The target was a PIN domain-containing protein from Alcaligenaceae.

Target sequence: MIYMLDTNAVSNAAMNRGKVRETMLGHSPSNIFVSNIVLAELMYGFAKKSRPTLQATAEALLSTMTVLDWDDSVSDVYPAFRVGIEAKGRSLSYMDMLIAAHAHSIGAILVSSDAGMHNALADNVVDWY

Starting antibody Fv, numbered sequentially along each chain: VH: QVQLVQSGAEVAKPGTSVKLSCKASGYAFGQKFYQWVKQRPGQGLEWIGTILGNPAFKGYAQKFQGKATLTADKSSKTVYMHLSSLASEDSAVYYCARLVFRAPYDMEYWGQGTSVTVSS VL: DIVMTQSHLSMSTSLGDPVSITCKASQDVGEDLAWYQQKPGQSPRRLIYSASNRDIGVPDRFTGSGAGTDFTFTISSVQAEDLAVYYCQQEDVKLSTFGGGTKLEIK

Predicted starting complex, target first:
Amino acid sequence: MIYMLDTNAVSNAAMNRGKVRETMLGHSPSNIFVSNIVLAELMYGFAKKSRPTLQATAEALLSTMTVLDWDDSVSDVYPAFRVGIEAKGRSLSYMDMLIAAHAHSIGAILVSSDAGMHNALADNVVDWY
Amino acid sequence: QVQLVQSGAEVAKPGTSVKLSCKASGYAFGQKFYQWVKQRPGQGLEWIGTILGNPAFKGYAQKFQGKATLTADKSSKTVYMHLSSLASEDSAVYYCARLVFRAPYDMEYWGQGTSVTVSS
Amino acid sequence: DIVMTQSHLSMSTSLGDPVSITCKASQDVGEDLAWYQQKPGQSPRRLIYSASNRDIGVPDRFTGSGAGTDFTFTISSVQAEDLAVYYCQQEDVKLSTFGGGTKLEIK
């Protein structure tokens, strides 16, 4: 299995909350991915509120994973992915839709504790919390 | 339905190079993982490497670093493997496969294999 | 690179009998292990992914178990079409390894 972490999953791993870090460390780091959209959200959060120890921990964890660019190969699958979710009467925020589409594009399971993600993605999402 | 069609058999002289192709046919090329696998006659499978169509993500077995180079071209829906400095031990069948990590939603597909013969 | 060891190069069994094939990893790989079947003259086919999950269209007589370093692939009732070489593979997208293979022969 390959996994893609959402913003809250990375933050929870960095804070050692729930079982997120423990579960993450039970997998090969080669099989764990993060979207550059998630990286942008994390770095915005640290720019908005200084938390230097937490930021250092998050950056150390991110250095063990592969950060993938959201590029035109995700754009190719995004329309059908979004239409498919909406056809089931489901919705995500714009940012969550981009992150979910990125996980879908590489065939990864999304790691998220967000109820909206679980409602929209069904078997394509897991909660490591 | 996705199929992987590999290029035809190659006969090459020692010290030359060859570039093998693996074309995805059907509706989905996407940002998918492709592996290349070597099999010498009467021998087992050897993993060569994996590529995602992004140049920043490639992985190689140690023995194939410097021997094999993986590339991808989105416009032609094709992944490539370049083998350099061919020697007799490079004579083998080479497979490409599109990796899938969750079976219910997609299948792992294998190409038919490409025979490479290095003859003096 | 991790070494994947299949201790038996070949195994003989009778039709209808169970058979188990083992694979040992030199390091802990969690559940990131696949099992492949290769029939004579054919491309490999994945049967099991993530140690224990059957791929699409794989009969339920094929099972996988294990985690960490010790893995087992079992055919509960061997059929004539199961004549093949079986390989384990570490499922790591950046640095993968196949086992040496175990040839299943049917008496």

All structures and outcomes described here were computed, and none was measured.

The first mutant carried VL Lys94→Ser, replacing a CDR-L3 lysine that rested against target Ser30. It was predicted to bind far worse, and the starting design remained the parent sequence. No reliable model of the complex emerged, but the loss suggested that length or positive charge mattered here.

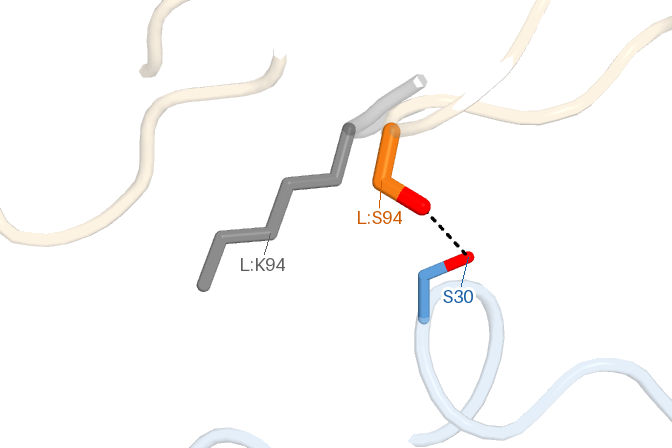
VL Lys94→Ser beside target Ser30, with the old side chain gray, the new one orange and the target blue. Only one of the repeated predictions is pictured each time, with dashes for its possible hydrogen bonds; some don't hold up in repeat predictions, and the text doesn't count them.

VL Ser50→Gly/Asp92→Ser/Val93→Glu changed residues that, respectively, grazed target Met1, hydrogen-bonded to target Ser28 and Ser30, and made a backbone hydrogen bond to target Asn31. The combination was expected to hurt greatly. Its binding geometry was uncertain; losing the aspartate's bonds or charging position 93 may have been responsible.

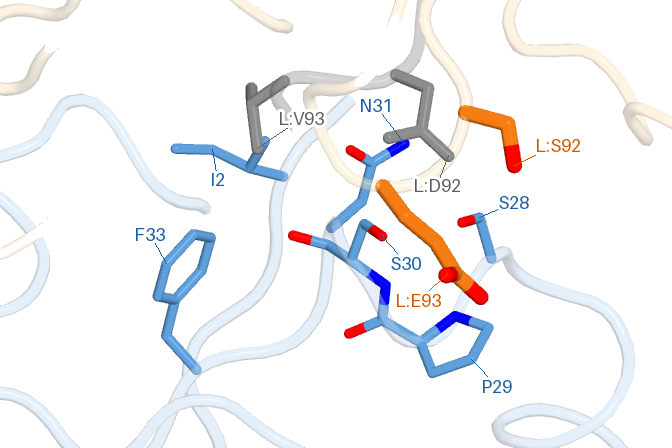
VL Asp92→Ser/Val93→Glu, overlaid on the parent's pose, near target Ser28, Ser30, Asn31 and Phe33.

VH Ala56→Gln lengthened a CDR-H2 residue that had no stable target contact. This mutant was predicted to bind better and became the parent sequence. The glutamine lay against target Leu68 and Asp69 and hydrogen-bonded to the Asp69 backbone and to Asp71. Reaching this acidic loop apparently outweighed the loss of packing between VH Phe33 and target Ile2, and between VL Tyr49 and target Met1.

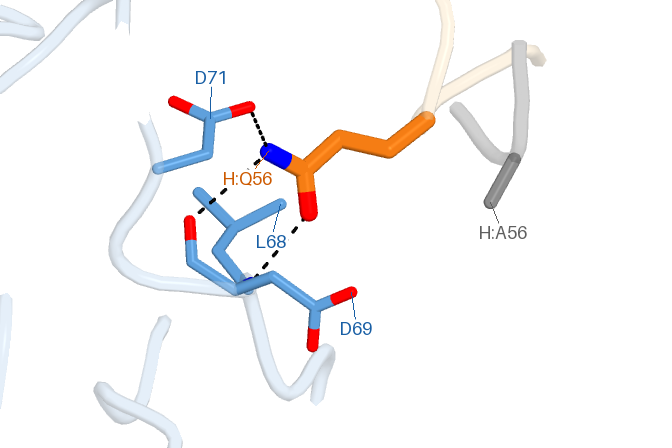
VH Ala56→Gln with target Leu68, Asp69 and Asp71.

In VH Arg102→Asn/VL Glu91→Arg, the original arginine had contacted target Met1 and Ile109 and hydrogen-bonded to Asn124 and the Asp123 backbone, while the glutamate's backbone bonded to target Asn31. Much worse binding was predicted. VH Asn102 only brushed target Gly107, Ile109 and Asn124, and VL Arg91 kept the backbone bond. The charge reversal at VL 91 may have unsettled the neighboring loops, although neither edit was tested alone.

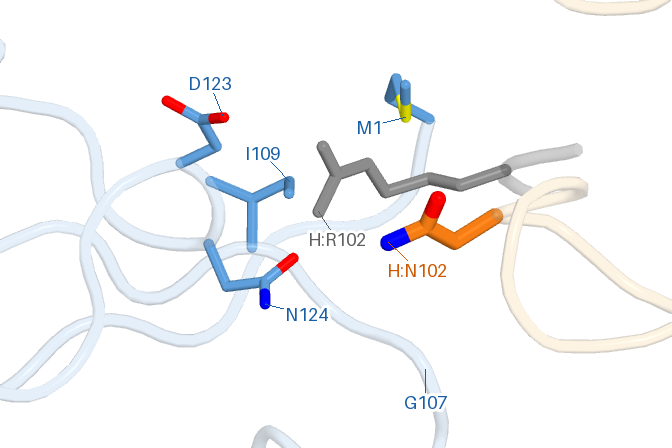
VH Arg102→Asn among target Met1, Ile109, Asp123 and Asn124.

VH Gly30→Ser/VL Lys94→Thr altered residues in marginal contact with target Ser73 and Ser30, respectively. The pair was expected to hurt severely. The complex could not be modelled with confidence, but the result again suggested that a short, neutral side chain suited VL 94 poorly.

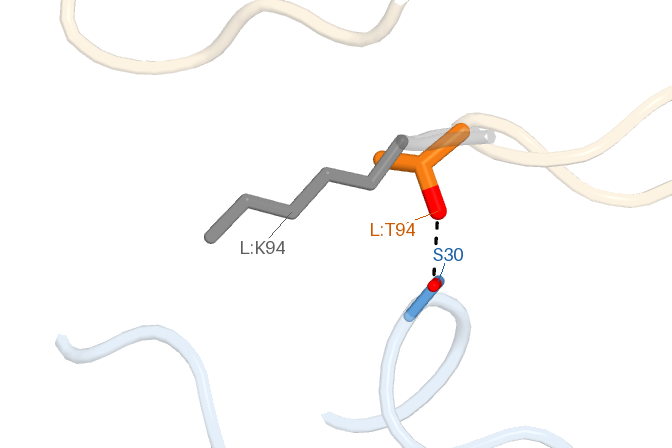
VL Lys94→Thr beside target Ser30.

The next mutant combined VH Phe33→Tyr with VL Asp92→Arg/Val93→Ile. The phenylalanine and valine had both touched target Phe33, the valine's backbone had bonded to target Asn31, and the aspartate to target Ser28 and Ser30. It was predicted to bind far worse. No dependable structure resulted, though replacing a hydrogen-bond acceptor with bulky, positive arginine beside the serines was a plausible cause.

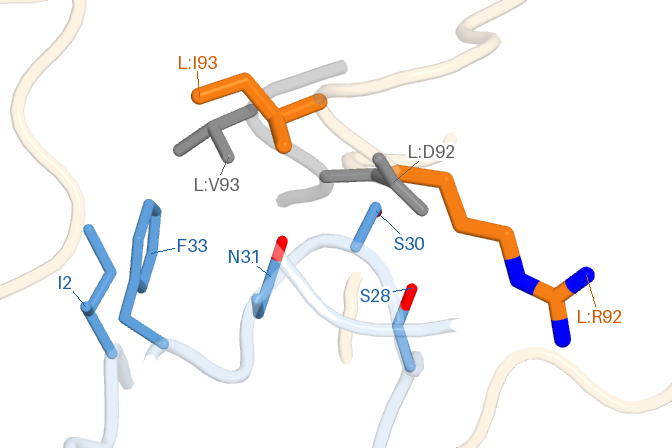
VL Asp92→Arg/Val93→Ile near target Ser28, Ser30, Asn31 and Phe33.

VH Asn54→Asp/Gln56→Leu was joined by VL Val93→Ser. Both VH residues had hydrogen-bonded to the target's Asp69–Asp71 loop, and the valine had met target Asn31 and Phe33. These edits were expected to hurt substantially. The new contacts were unresolved; repulsion from target Asp71, loss of the glutamine's bonds and reduced hydrophobic packing could each have contributed.

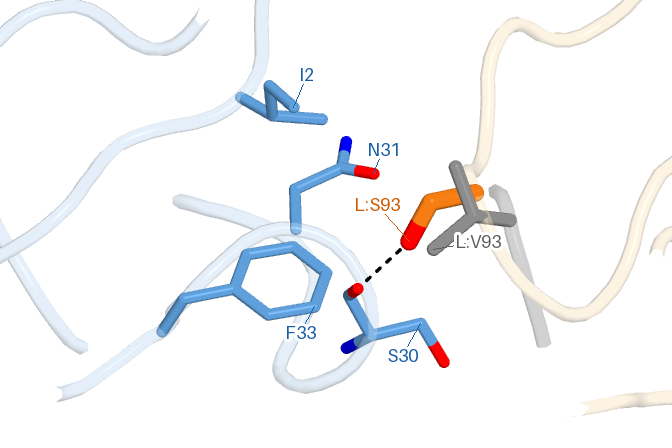
VL Val93→Ser with target Ile2, Ser30, Asn31 and Phe33.

VL Val93→Leu/Lys94→Arg replaced the same valine and the lysine that lightly touched target Ser30. Predicted binding was far better, and both edits entered the parent sequence. VL Leu93 kept the backbone bond to target Asn31 and reached Ile2 as well as Phe33, while VL Arg94 lay against target Ser30 and hydrogen-bonded to Thr66. Fuller coverage of the hydrophobic strand residues and the added polar bond probably shared the credit.

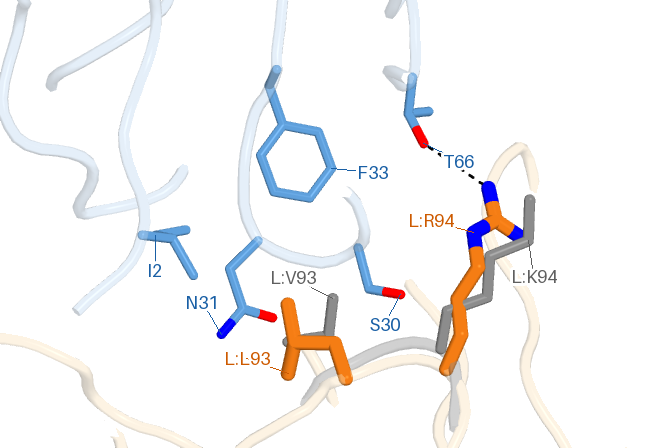
VL Val93→Leu/Lys94→Arg with target Ile2, Ser30, Phe33 and Thr66.

VH Phe101→Trp/VL Leu93→Gln changed two residues that packed against target Ile2, the leucine also covering target Phe33. This mutant was predicted to bind much worse. Both replacements still touched Ile2, but the glutamine exchanged target Phe33 for Ser30. Polarity or excess bulk at this hydrophobic patch probably cost more than was gained from new hydrogen bonds by VH Gly30 and Gln31.

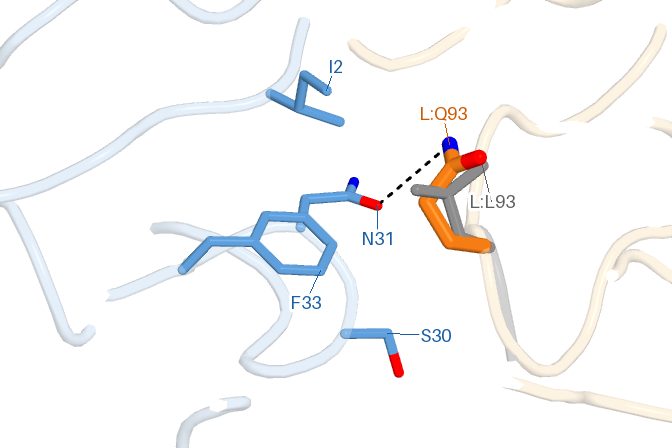
VL Leu93→Gln near target Ile2, Ser30, Asn31 and Phe33.

In VH Gln31→Arg/Phe101→Tyr, the CDR-H1 glutamine had contacted target Ser73, Ser105 and Ile106, hydrogen-bonding to Ser105, and the phenylalanine had contacted target Ile2. The edits were expected to hurt markedly. The arginine traded target Ile106 for Val77 and bonded to the Ser105 backbone, while the tyrosine stayed on Ile2. Arginine may have been too long for its site, or the tyrosine hydroxyl ill suited to nonpolar surroundings.

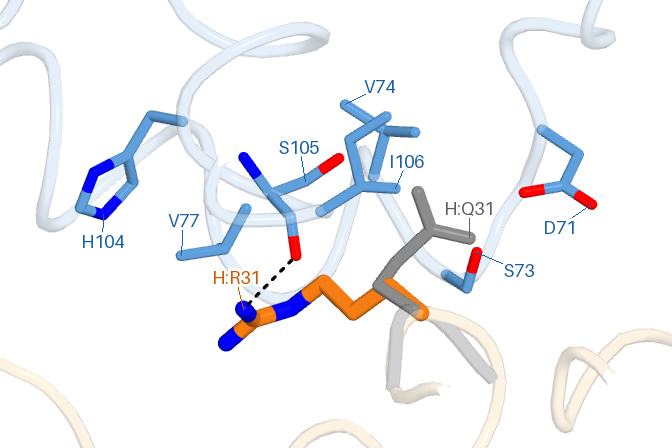
VH Gln31→Arg among target Ser73, Val77, Ser105 and Ile106.

VH Arg102→Asn/Tyr105→Asp was combined with VL Gly30→Leu. Only the arginine had steadily engaged the target, at Met1, Ile109 and the Asp123 backbone. The mutant was predicted to bind better and became the parent sequence. VH Asn102 touched target Ile109 and hydrogen-bonded to Asn124, VL Leu30 met target His27, and VH Asp105 made no lasting contact. VH Gly30 and Gln31 also gained hydrogen bonds to target Ser73, Asp69 and Asp71. The added contacts plausibly explained the gain, and the asparagine's acceptance here cast suspicion on its earlier partner, VL Glu91→Arg.

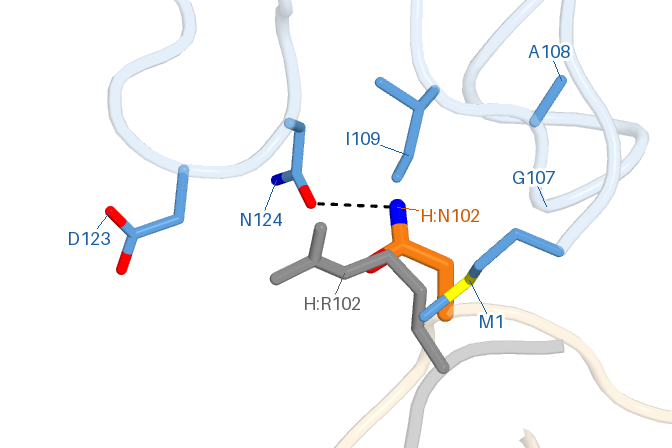
VH Arg102→Asn with target Met1, Ile109, Asp123 and Asn124.

VH Tyr27→Ile/Gln31→Trp replaced a tyrosine lying on target Val77 and a glutamine nestled among target Ser73, Val74, Ser105 and Ile106, where it bonded to Asp71, His102 and the Asp69 backbone. Far worse binding was predicted. The isoleucine made no stable contact, the tryptophan kept only target Ser105, and VH Gly30, Lys32 and Gln56 each lost an interaction. The indole was probably too large to fit between the target's helices.

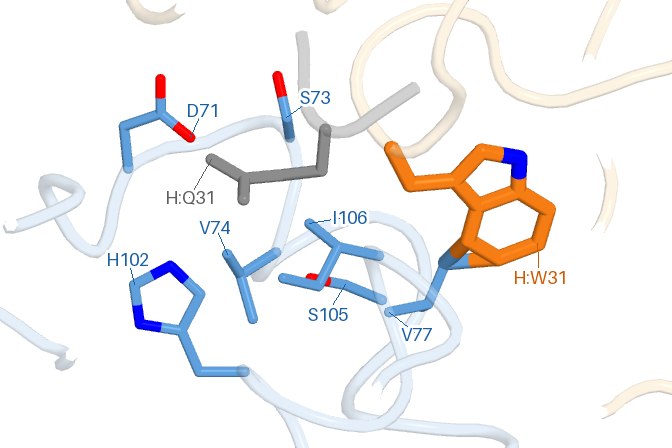
VH Gln31→Trp among target Asp71, Ser73, His102, Ser105 and Ile106.

VH Leu52→Met altered a CDR-H2 contact with target Leu68. It was expected neither to help nor to hurt appreciably. Methionine preserved that contact, suggesting that either aliphatic side chain sufficed. Elsewhere, VH Gly30 and Gln31 lost their recently gained bonds, while VH Gln31 bonded to target Ser105 and VH Asn102 reached target Met1.

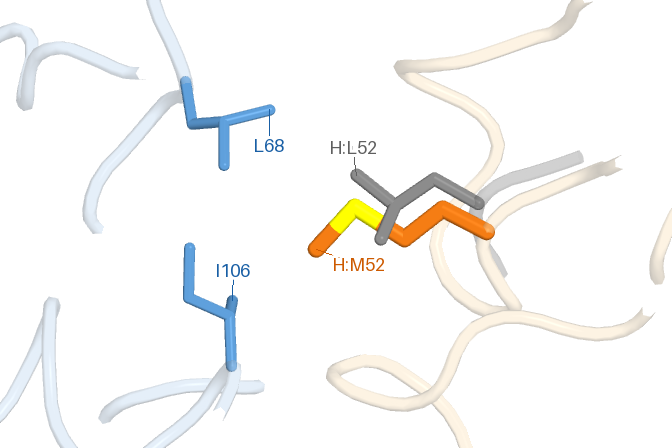
VH Leu52→Met beside target Leu68 and Ile106.

In VH Phe57→Leu/VL Val29→Ile, the phenylalanine had spanned target Phe33 and Thr66, whereas the valine had no regular contact. Predicted binding was about the same, and the parent sequence was retained. The leucine held only Phe33 and the isoleucine stayed off the target, so the ring's contact with Thr66 appeared dispensable.

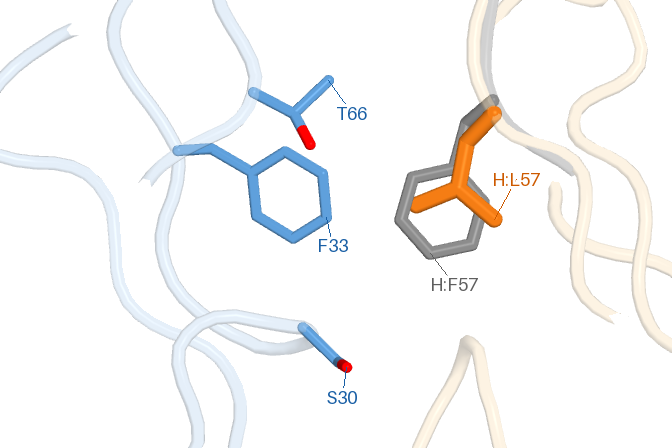
VH Phe57→Leu near target Ser30, Phe33 and Thr66.

VH Gln31→Val/Phe57→Leu changed that phenylalanine together with the glutamine bonded to target Asp69, Asp71 and His102. The pair was expected to make little difference and was not adopted. Valine lacked those bonds but still fitted against target Ser73, Ser105 and Ile106, and leucine again held target Phe33. VH Tyr27 and Lys32 lost contacts, while VH Phe33 regained target Ile2. Fit therefore seemed more important than hydrogen bonding at VH 31.

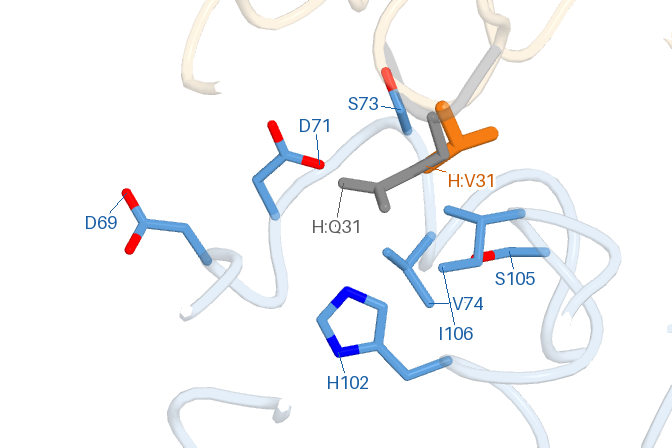
VH Gln31→Val among target Asp71, Ser73, His102, Ser105 and Ile106.

VH Phe101→Asp replaced the CDR-H3 ring that rested on target Ile2. This single edit was predicted to hurt greatly. The aspartate touched target Gly107 instead, and VH Gly30 and Gln31 lost hydrogen bonds, although VH Tyr27, Phe33 and Gln56 gained contacts. A small, charged side chain probably could not replace the ring's hydrophobic packing.

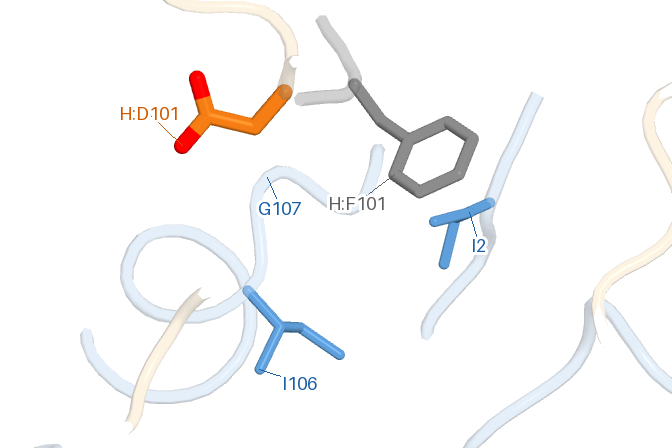
VH Phe101→Asp near target Ile2, Ile106 and Gly107.

The best design carried VH Ala56→Gln/Arg102→Asn/Tyr105→Asp and VL Gly30→Leu/Val93→Leu/Lys94→Arg. Its interface was modelled with confidence, and it was predicted to bind far better than the starting design.

Final sequence: VH: QVQLVQSGAEVAKPGTSVKLSCKASGYAFGQKFYQWVKQRPGQGLEWIGTILGNPQFKGYAQKFQGKATLTADKSSKTVYMHLSSLASEDSAVYYCARLVFNAPDDMEYWGQGTSVTVSS VL: DIVMTQSHLSMSTSLGDPVSITCKASQDVLEDLAWYQQKPGQSPRRLIYSASNRDIGVPDRFTGSGAGTDFTFTISSVQAEDLAVYYCQQEDLRLSTFGGGTKLEIK

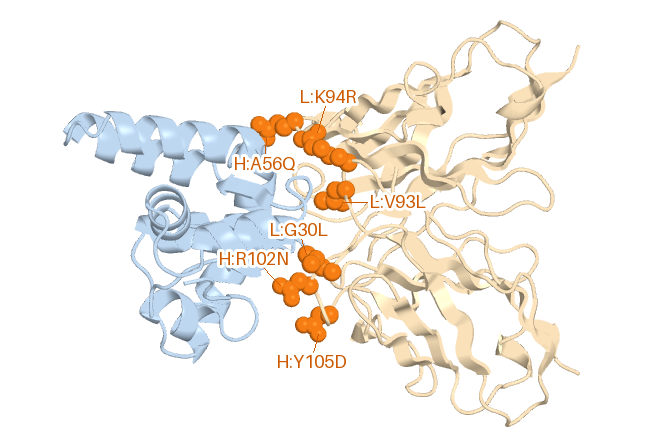
The final complex, with the target pale blue, the binder pale orange and side chains that differ from the start as orange spheres.

Overall, the predictions favored hydrophobic cover for target Ile2 and Phe33, supplied by VH Phe101 and VL Leu93 alongside VH Phe33 and Phe57. Around this patch they favored polar partners: VH Gln56 at the target's acidic loop, VL Asp92 at target Ser28 and Ser30, and a long, basic residue at VL 94 reaching target Thr66. VH Asn102 and VL Leu30 added peripheral contacts, though their benefit appeared only in combination. VH 31 accepted glutamine or valine, VH 52 leucine or methionine, and VH 57 phenylalanine or leucine. Single edits argued against aspartate at VH 101 and serine at VL 94. With less certainty, combined edits argued against bulky residues at VH 31, polar residues at VL 93, and loss of the acidic side chains at VL 91 and 92.